The target was a DNA adenine methylase from Bacillales, possibly a single domain of it: MSIPRILHYPGSKWSMAEWIISYMPEHTTYLEPFFGSGAVLFNKQPATLETVNDINGDVVNLFRVVRDNPEELAAAIRMTPYARDEYIASHQDATTDIEKARKFLVRCWQSIRVKTGSISGWKCRGTSDDAYRVKQWNDLPDKLHLVTERLKQVQIENRPALNVIGRYQREDVLIYADPPYMLATTERFMRTK

The starting design was a minibinder of 63 residues: MSEKIEKEIRRLLSIAEFLNSKGIKNFNIFGPAKFKDENGKEKKASILLTQEDDEMTIHIKIS

The predicted pose of the binder on its target:
């Protein structure tokens, strides 16, 4: 029943998810405007109406592909080695949504550090922790269906978080927010006209 | 209470005030804070601001 983590992404809360969820009231409608790796959604019990959002198009594309085309993505990952030349190539543009998702996963899984908007070194130092990371990469195609099943009825948006939040002004919704550092500053709020 | 934790609480309160200005009254907001204790050891606080209608609560977990 546990939904596996398929994305290594900055600010992920997988170790804190249970604690966060313990403070959620009962709810039938749920909004997560800063989805990221989905740590909270994938660890909570489903609500009746669920929407997740992220401004990062790579995140949104990945989870839409997992929900809608899991077999095609699984096949693409199965043929993708854990290798330096593959990691380097993953920074080039992609022509399809499947390739975009595959390359995004390569960048997130095989990077020393997952950073938005920058290139990091390839993670393989020949230690036992690296051998486990390679095994997890090779096992990833077999795990996607669990994520697919969880996302089947989840709406996946790619909008500025405030636009998505604004749609729920008069709705009975629980919003879980883990905003990035930039959104949270008073200066950011004051500079929007 | 550490300066870092106080700063993060103020950030979460600012976000909560913004959401309230948009008529949103039901939410949970997460904010982390890293600080050093009296011995110079690095510690982490996980801060969760919860609001249910007019009731707002701050929850802190040190790890």
């Amino acid at each position: 029943m546990s939904i596996p983590r398929i994305l290594h992404y900055p600010g992920s809360k997988w170790s804190m998810a249970e604690w966060i969820i313990s403070y959620m009231p009962e709810h039938t409608t749920y909004l997560e405007p800063f989805f990221g790796s989905g740590a909270v959604l994938f660890n909570k019990q489903p609500a009746t109406l669920e929407t997740v959002n992220d401004i990062n198009g790579d995140v949104v594309n990945l989870f839409r592909v997992v929900r809608d085309n899991p077999e095609e993505l699984a096949a693409a990952i199965r043929m993708t080695p854990y290798a330096r030349d593959e990691y380097i190539a993953s920074h080039q543009d992609a022509t399809t949504d499947i390739e975009k998702a595959r390359k995004f996963l390569v960048r997130c899984w095989q990077s020393i550090r997952v950073k938005t908007g920058s290139i990091s070194g390839w993670k393989c130092r020949g230690t036992s922790d690296d051998a486990y990371r390679v095994k997890q990469w090779n096992d990833l195609p077999d795990k996607l269906h669990l994520v697919t099943e969880r996302l089947k009825q989840v709406q996946i948006e790619n909008r500025p978080a405030l636009n998505v939040i604004g749609r729920y002004q008069r709705e009975d919704v629980l919003i879980y927010a883990d905003p990035p550092y930039m959104l949270a500053t008073t200066e950011r709020f004051m500079r929007t006209k | 209470m550490s300066e870092k934790i106080e700063k993060e609480i103020r950030r979460l309160l600012s976000i909560a005030e913004f959401l309230n200005s948009k008529g949103i009254k039901n939410f949970n907001i997460f904010g982390p804070a890293k600080f050093k204790d009296e011995n110079g050891k690095e510690k982490k606080a996980s801060i969760l601001l919860t609001q249910e209608d007019d009731e707002m609560t701050i929850h802190i977990k040190i790890s």

The site centred on a target strand running from Leu174 to Ala177. The binder's first strand lay alongside it, with Asn26, Asn28 and Phe30 making backbone hydrogen bonds to the target's Ile175 and Ala177. On one side, the binder's sheet covered a target helix bearing Trp19, Ile20 and Tyr23. On the other, the binder's helix met the target's Leu162 and Ile165.

All structures and binding outcomes described here were computed, and none was measured. Each variant was built on the incumbent, the best design up to that point, and compared with it.

The first swap was glutamate 52 to lysine, in the binder's second strand, where the glutamate had rested against the target's Pro25. Carrying it, the binder was predicted to be severely impaired in binding. No reliable pose emerged, and the starting design remained the incumbent. The charge reversal may have been responsible, but a contact with an uncharged proline did not explain so large a loss.

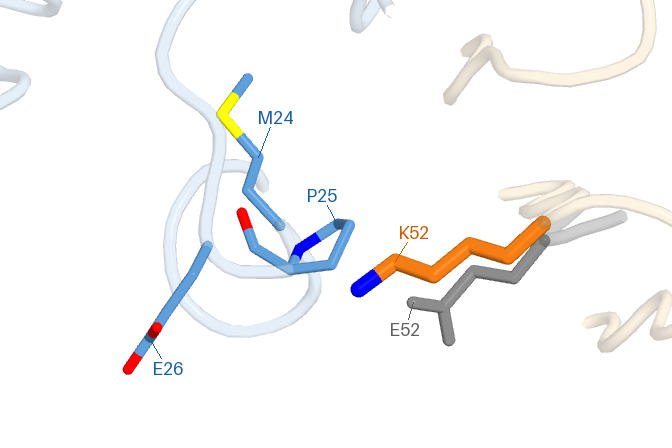
Glutamate 52 to lysine, laid onto the earlier pose near the target's Met24, Pro25 and Glu26, with the old side chain gray, the new one orange and target residues blue. The close-ups each come from a single predicted structure, whose polar contacts are dashed; the text follows the consensus of the predictions, so the two can differ.

The next variant combined phenylalanine 30 to histidine with leucine 48 to phenylalanine. Phe30, in the first strand, had packed among the target's Lys13, Ile20, Tyr176 and Asp178, while Leu48, in the second, had covered Trp19, Ile20 and Tyr23. The computed effect on affinity was strongly detrimental, and the pair was dropped. The complex could not be modelled with confidence. Histidine may have been too polar for its largely hydrophobic surroundings, or phenylalanine too bulky against the target helix; the two could not be separated.

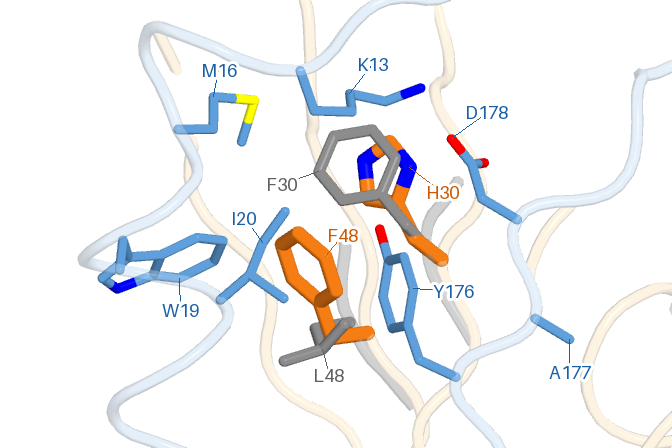
Phenylalanine 30 to histidine and leucine 48 to phenylalanine, near the target's Lys13, Trp19, Ile20 and Tyr176.

Isoleucine 29 to tyrosine altered a first-strand residue that had touched the target's Ala177 and Pro179. With this swap, the binder was expected to bind far worse, and the incumbent stood. Here too the pose was uncertain. Plausibly, the space beside the paired strands accommodated a compact aliphatic group but not a long ring with a polar tip.

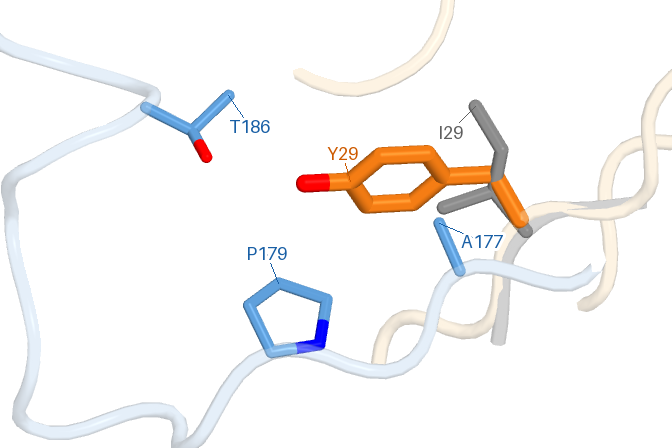
Isoleucine 29 to tyrosine, beside the target's Ala177, Pro179 and Thr186.

Two swaps were then made in the binder's helix, phenylalanine 18 to tyrosine and lysine 22 to leucine. Phe18 had lain against the target's Leu162, and Lys22 had only grazed Gln169. In predicted binding, the variant was greatly improved, and it became the incumbent.

Tyr18 kept the contact with Leu162 and reached the target's Phe189 and Met190. Leu22 settled against Gln169, and its backbone formed a hydrogen bond with that of the target's Arg170. Nearby, the binder's Ile24 exchanged Ile165 for Tyr168, Asn26 gained Leu174, and Asn28 formed a hydrogen bond to the backbone of the target's Ile20. Replacing a flexible, charged side chain with a hydrophobic one may have seated the end of the helix more closely, although this variant could not divide the credit between the swaps.

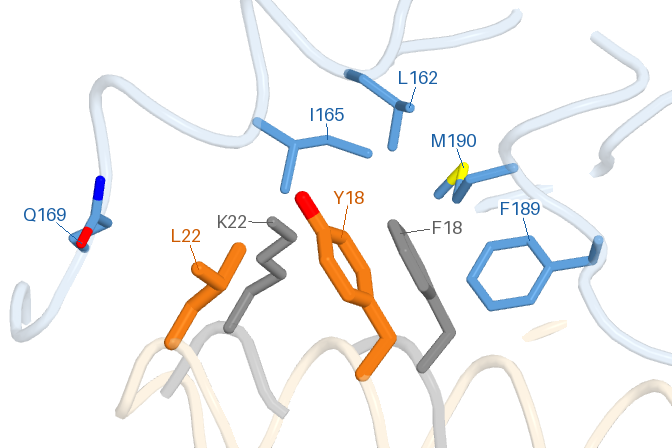
Phenylalanine 18 to tyrosine and lysine 22 to leucine, with the target's Leu162, Gln169, Phe189 and Met190.

Glutamate 8 to alanine was paired with glutamate 52 to serine. In the incumbent, Glu8 in the helix touched the target's Tyr181, and Glu52 still touched Pro25. Carrying both swaps, the binder was modelled as impaired in binding, so neither was kept. The short replacements made no lasting contact, and the binder adopted a different pose. Trimming two widely separated contacts at once may have loosened its placement, but neither swap could be blamed individually.

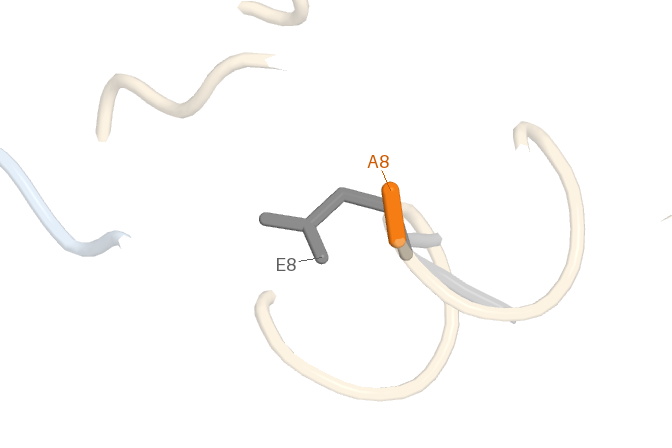
Glutamate 8 to alanine, with the old binder laid onto the new pose and no target residue close enough to be drawn.

Asparagine 28 to leucine fell within the paired strand. The asparagine's side chain had hydrogen-bonded to the backbone of the target's Ile20, and its main chain to Ile175 and Ala177. The predicted effect on affinity was beneficial, and this variant became the incumbent.

Leu28 preserved the strand pairing and packed against the target's Tyr23, Met24 and Leu174, while the binder's Lys61 lost a contact with Met16. Leucine resembles asparagine in size and branching but lacks its polar amide, which is costly to take out of water. In such nonpolar surroundings, hydrophobic packing was apparently worth more than the hydrogen bond it displaced.

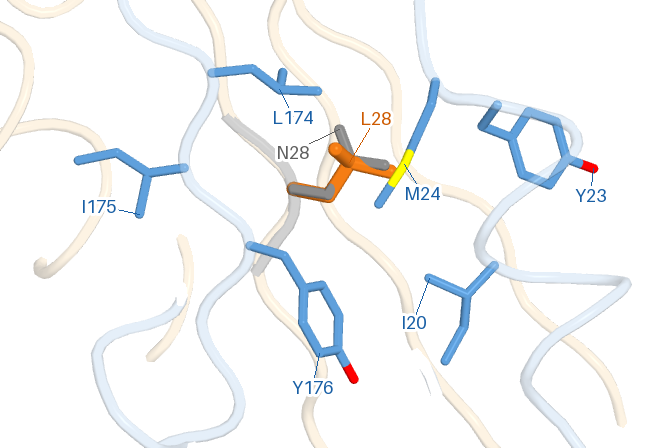
Asparagine 28 to leucine, among the target's Ile20, Tyr23, Met24 and Leu174.

Tyrosine 18 to phenylalanine restored the original helix residue, at a position that in this incumbent packed against the target's Leu162. The binder was expected to bind about equally well, and Tyr18 was retained. Phenylalanine made the same contact, so the hydroxyl seemed dispensable. This suggested that the earlier gain had owed more to Leu22, although the comparison was made with Leu28 already present.

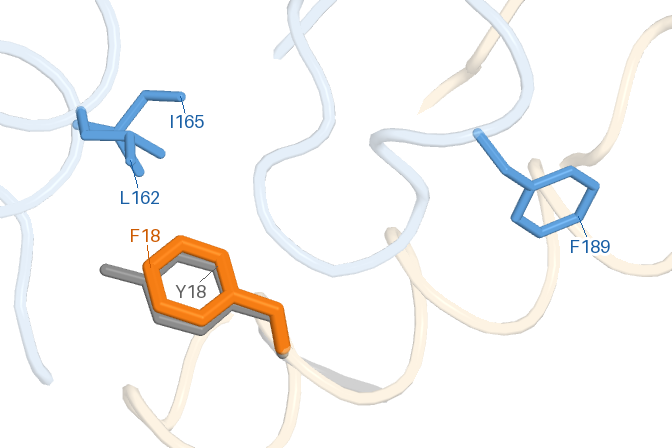
Tyrosine 18 to phenylalanine, near the target's Leu162, Ile165 and Phe189.

Tyrosine 18 to methionine was tried together with leucine 28 to tryptophan. Tyr18 had touched the target's Leu162, and Leu28 had sat among Tyr23, Met24 and Leu174. In computed binding, the variant was severely impaired, and it was set aside.

Met18 touched Leu162 and Phe189. Trp28 kept the leucine's contacts, added Pro25 and Tyr176, and hydrogen-bonded to the backbone of Tyr23. The binder's Leu19 also gained Ile165, and its Pro32 gained Tyr181. However, the backbone bond from Leu22 to the target's Arg170 disappeared, as did the contacts of Ile24 with Tyr168 and of Asn26 with Leu174. The large indole may have shifted the binder, or the loss of the ring at position 18 may have mattered. Either way, new contacts were no guarantee of a better prediction.

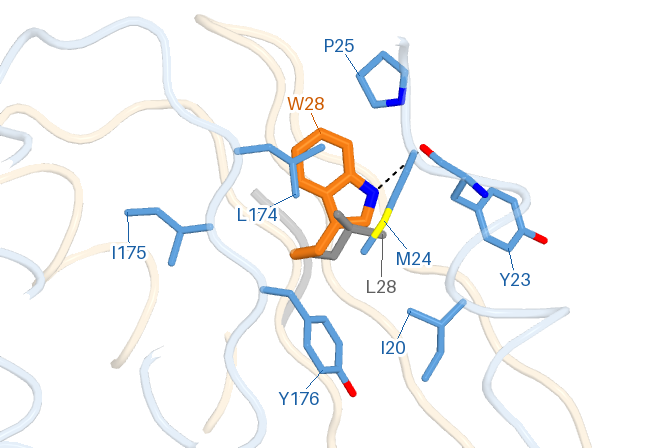
Leucine 28 to tryptophan, with the target's Tyr23, Met24, Pro25, Leu174 and Tyr176.

Another variant joined arginine 11 to alanine with isoleucine 24 to phenylalanine. Arg11, in the helix, had brushed the target's Pro179, Pro180, Tyr181 and Thr186; Ile24, in the following loop, had packed against Tyr168 and Ile175. Carrying these swaps, the binder was essentially unchanged in predicted binding, and the incumbent stayed.

Ala11 only skimmed Thr186, while Phe24 kept the isoleucine's partners and spread onto Ile165, Gln169, Arg170 and Val173. The binder's Pro32 gained Tyr181, but Leu22 lost its backbone bond to Arg170, Asn26 lost Leu174, and Ile29 lost Pro179. The gains and losses may have roughly cancelled.

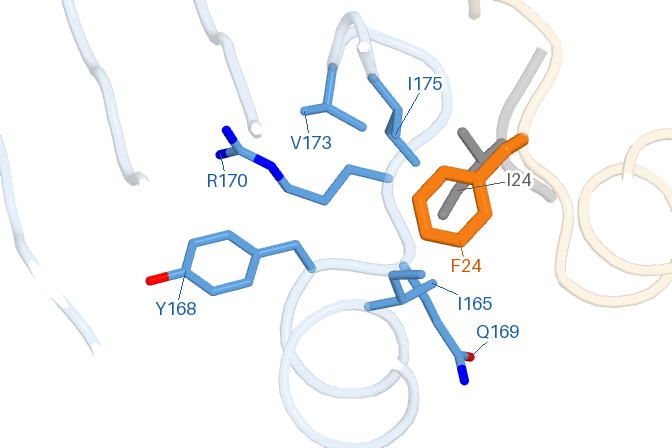
Isoleucine 24 to phenylalanine, among the target's Ile165, Tyr168, Val173 and Ile175.

Glutamate 52 to threonine returned to the second-strand contact with the target's Pro25. No appreciable effect on affinity was expected, and the swap was not adopted. Thr52 scarcely reached the proline, while the binder's Leu28 picked up Ile20. A negative charge thus seemed unnecessary here, at least in this incumbent. Threonine's preference for strands may have helped it where lysine and serine had fared poorly, but those had been tried in earlier designs, and serine only alongside another swap.

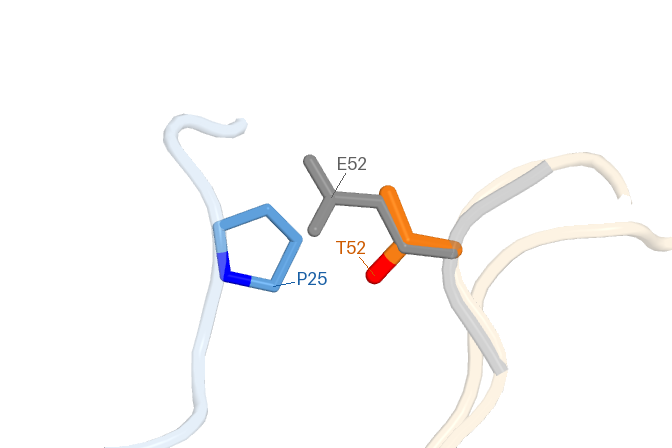
Glutamate 52 to threonine, beside the target's Pro25.

Tyrosine 18 to phenylalanine was then combined with isoleucine 29 to leucine, changing the helix residue against the target's Leu162 and the strand residue against Pro179. With both made, the binder was predicted to bind about as well as the incumbent, which kept its place. Phe18 touched Leu162 and Phe189, Leu29 made only glancing contact with Ala177, and the binder's Thr50 lost Tyr23. Position 29 apparently tolerated another aliphatic residue of the same size, in keeping with the idea that tyrosine had been too large or too polar.

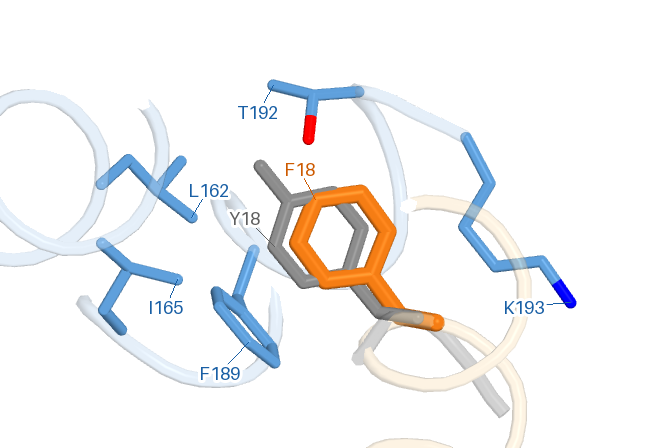
Tyrosine 18 to phenylalanine, with the target's Leu162, Ile165 and Phe189.

Glutamate 8 to lysine reversed the charge of the helix residue lying against the target's Tyr181. In modelled binding, the variant was effectively unchanged, and Glu8 stayed. The lysine found no steady partner, which implied that the Tyr181 contact contributed little to this incumbent.

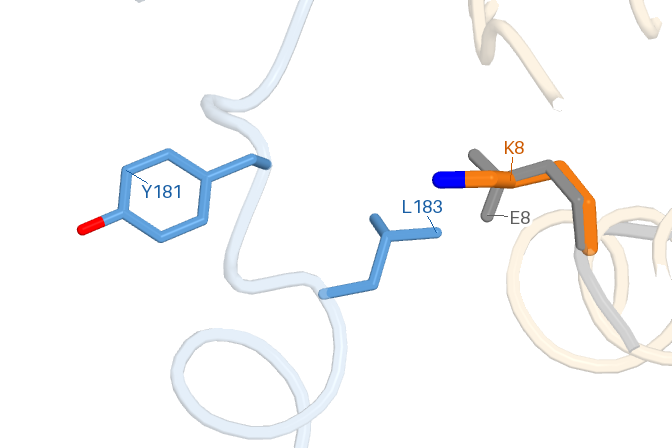
Glutamate 8 to lysine, near the target's Tyr181 and Leu183.

Isoleucine 15 to leucine moved the branch point of a helix side chain that had packed against the target's Phe189. Carrying it, the binder was computed to be about unchanged in binding, and the isoleucine was kept. Leu15 lightly touched Leu162, Ala177 and Pro179 instead, and the binder's Asn26 lost Leu174. This hydrophobic patch seemed not to demand an exact shape.

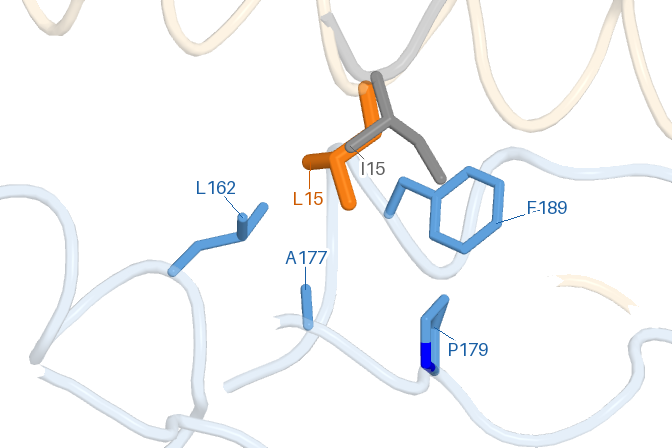
Isoleucine 15 to leucine, among the target's Leu162, Ala177, Pro179 and Phe189.

Leucine 22 to isoleucine made the opposite exchange, where the binder's helix packed against the target's Gln169 and formed a backbone bond with Arg170. The predicted effect on affinity was negligible, and Leu22 remained. Isoleucine preserved both interactions, suggesting that hydrophobic character mattered more here than branching.

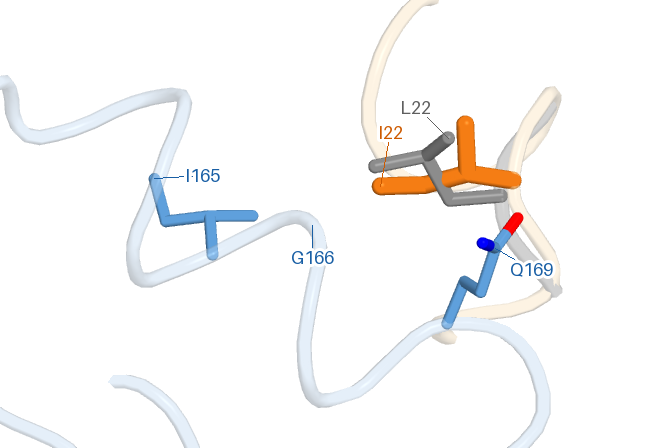
Leucine 22 to isoleucine, beside the target's Ile165, Gly166 and Gln169.

Arginine 11 to glutamate was paired with lysine 44 to isoleucine. Arg11 had made only light contact with the target's Pro179, Pro180, Tyr181 and Thr186, and Lys44, in the second strand, had no persistent contact. The binder was expected to bind about equally well with these swaps, and neither was carried forward. Neither new residue engaged the target steadily; the binder's Pro32 gained Tyr181 and its Asn26 lost Leu174. Both positions were probably too peripheral for their charges to matter much.

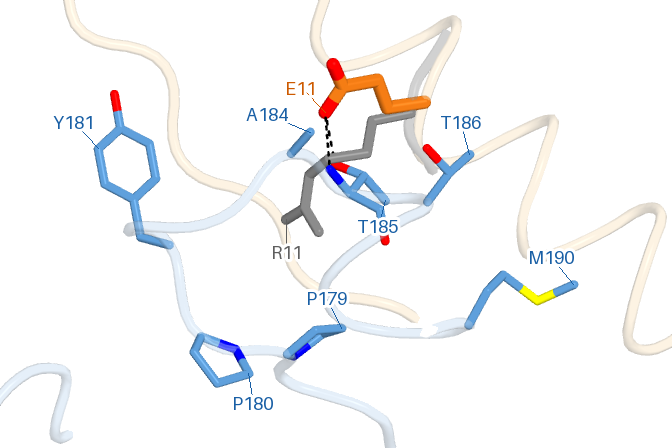
Arginine 11 to glutamate, near the target's Pro179, Pro180, Tyr181 and Thr186.

The best design overall carried phenylalanine 18 to tyrosine, lysine 22 to leucine and asparagine 28 to leucine. Its interface was modelled with confidence, and it was predicted to bind far better than the starting design.

Its sequence was: MSEKIEKEIRRLLSIAEYLNSLGIKNFLIFGPAKFKDENGKEKKASILLTQEDDEMTIHIKIS

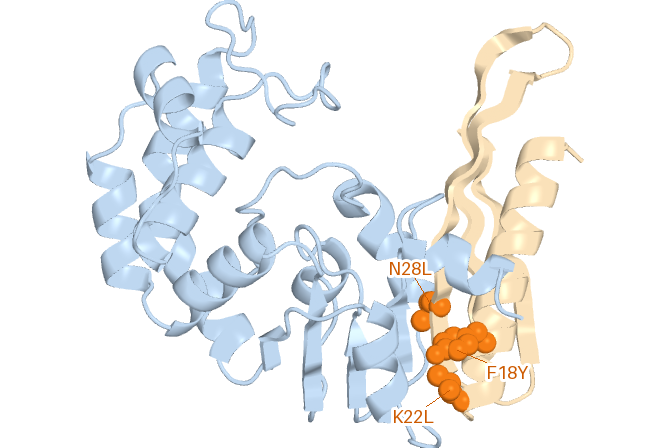
The final complex, with the target pale blue, the binder pale orange and the side chains that differ from the start shown as orange spheres.

Taken together, the predictions favored a binder that paired a strand with the target's Ile175 and Ala177 and surrounded that pairing with moderately sized hydrophobic groups. The clearest single preference was for leucine over asparagine at binder position 28, facing the target's Tyr23, Met24 and Leu174. Position 29 suited isoleucine or leucine. Phe30 and Leu48 were best left in place against the target helix, where Ser46, Thr50, His59 and Lys61 completed the cover over Trp19 and Tyr23. In the binder's helix, the predictions favored leucine or isoleucine at 22, against the target's Gln169, and accepted either aromatic residue tried at 18 and either aliphatic one at 15. Loop position 24 accommodated isoleucine or phenylalanine, position 52 took glutamate or threonine, and charge seemed to matter little at 8, 11 and 44.

The predictions argued against tyrosine at 29 and lysine at 52. They also disfavored three pairs whose members were never tested separately: histidine at 30 with phenylalanine at 48, methionine at 18 with tryptophan at 28, and alanine at 8 with serine at 52. Near the paired strands, they favored a side chain that fitted the available space over one that simply touched more of the target.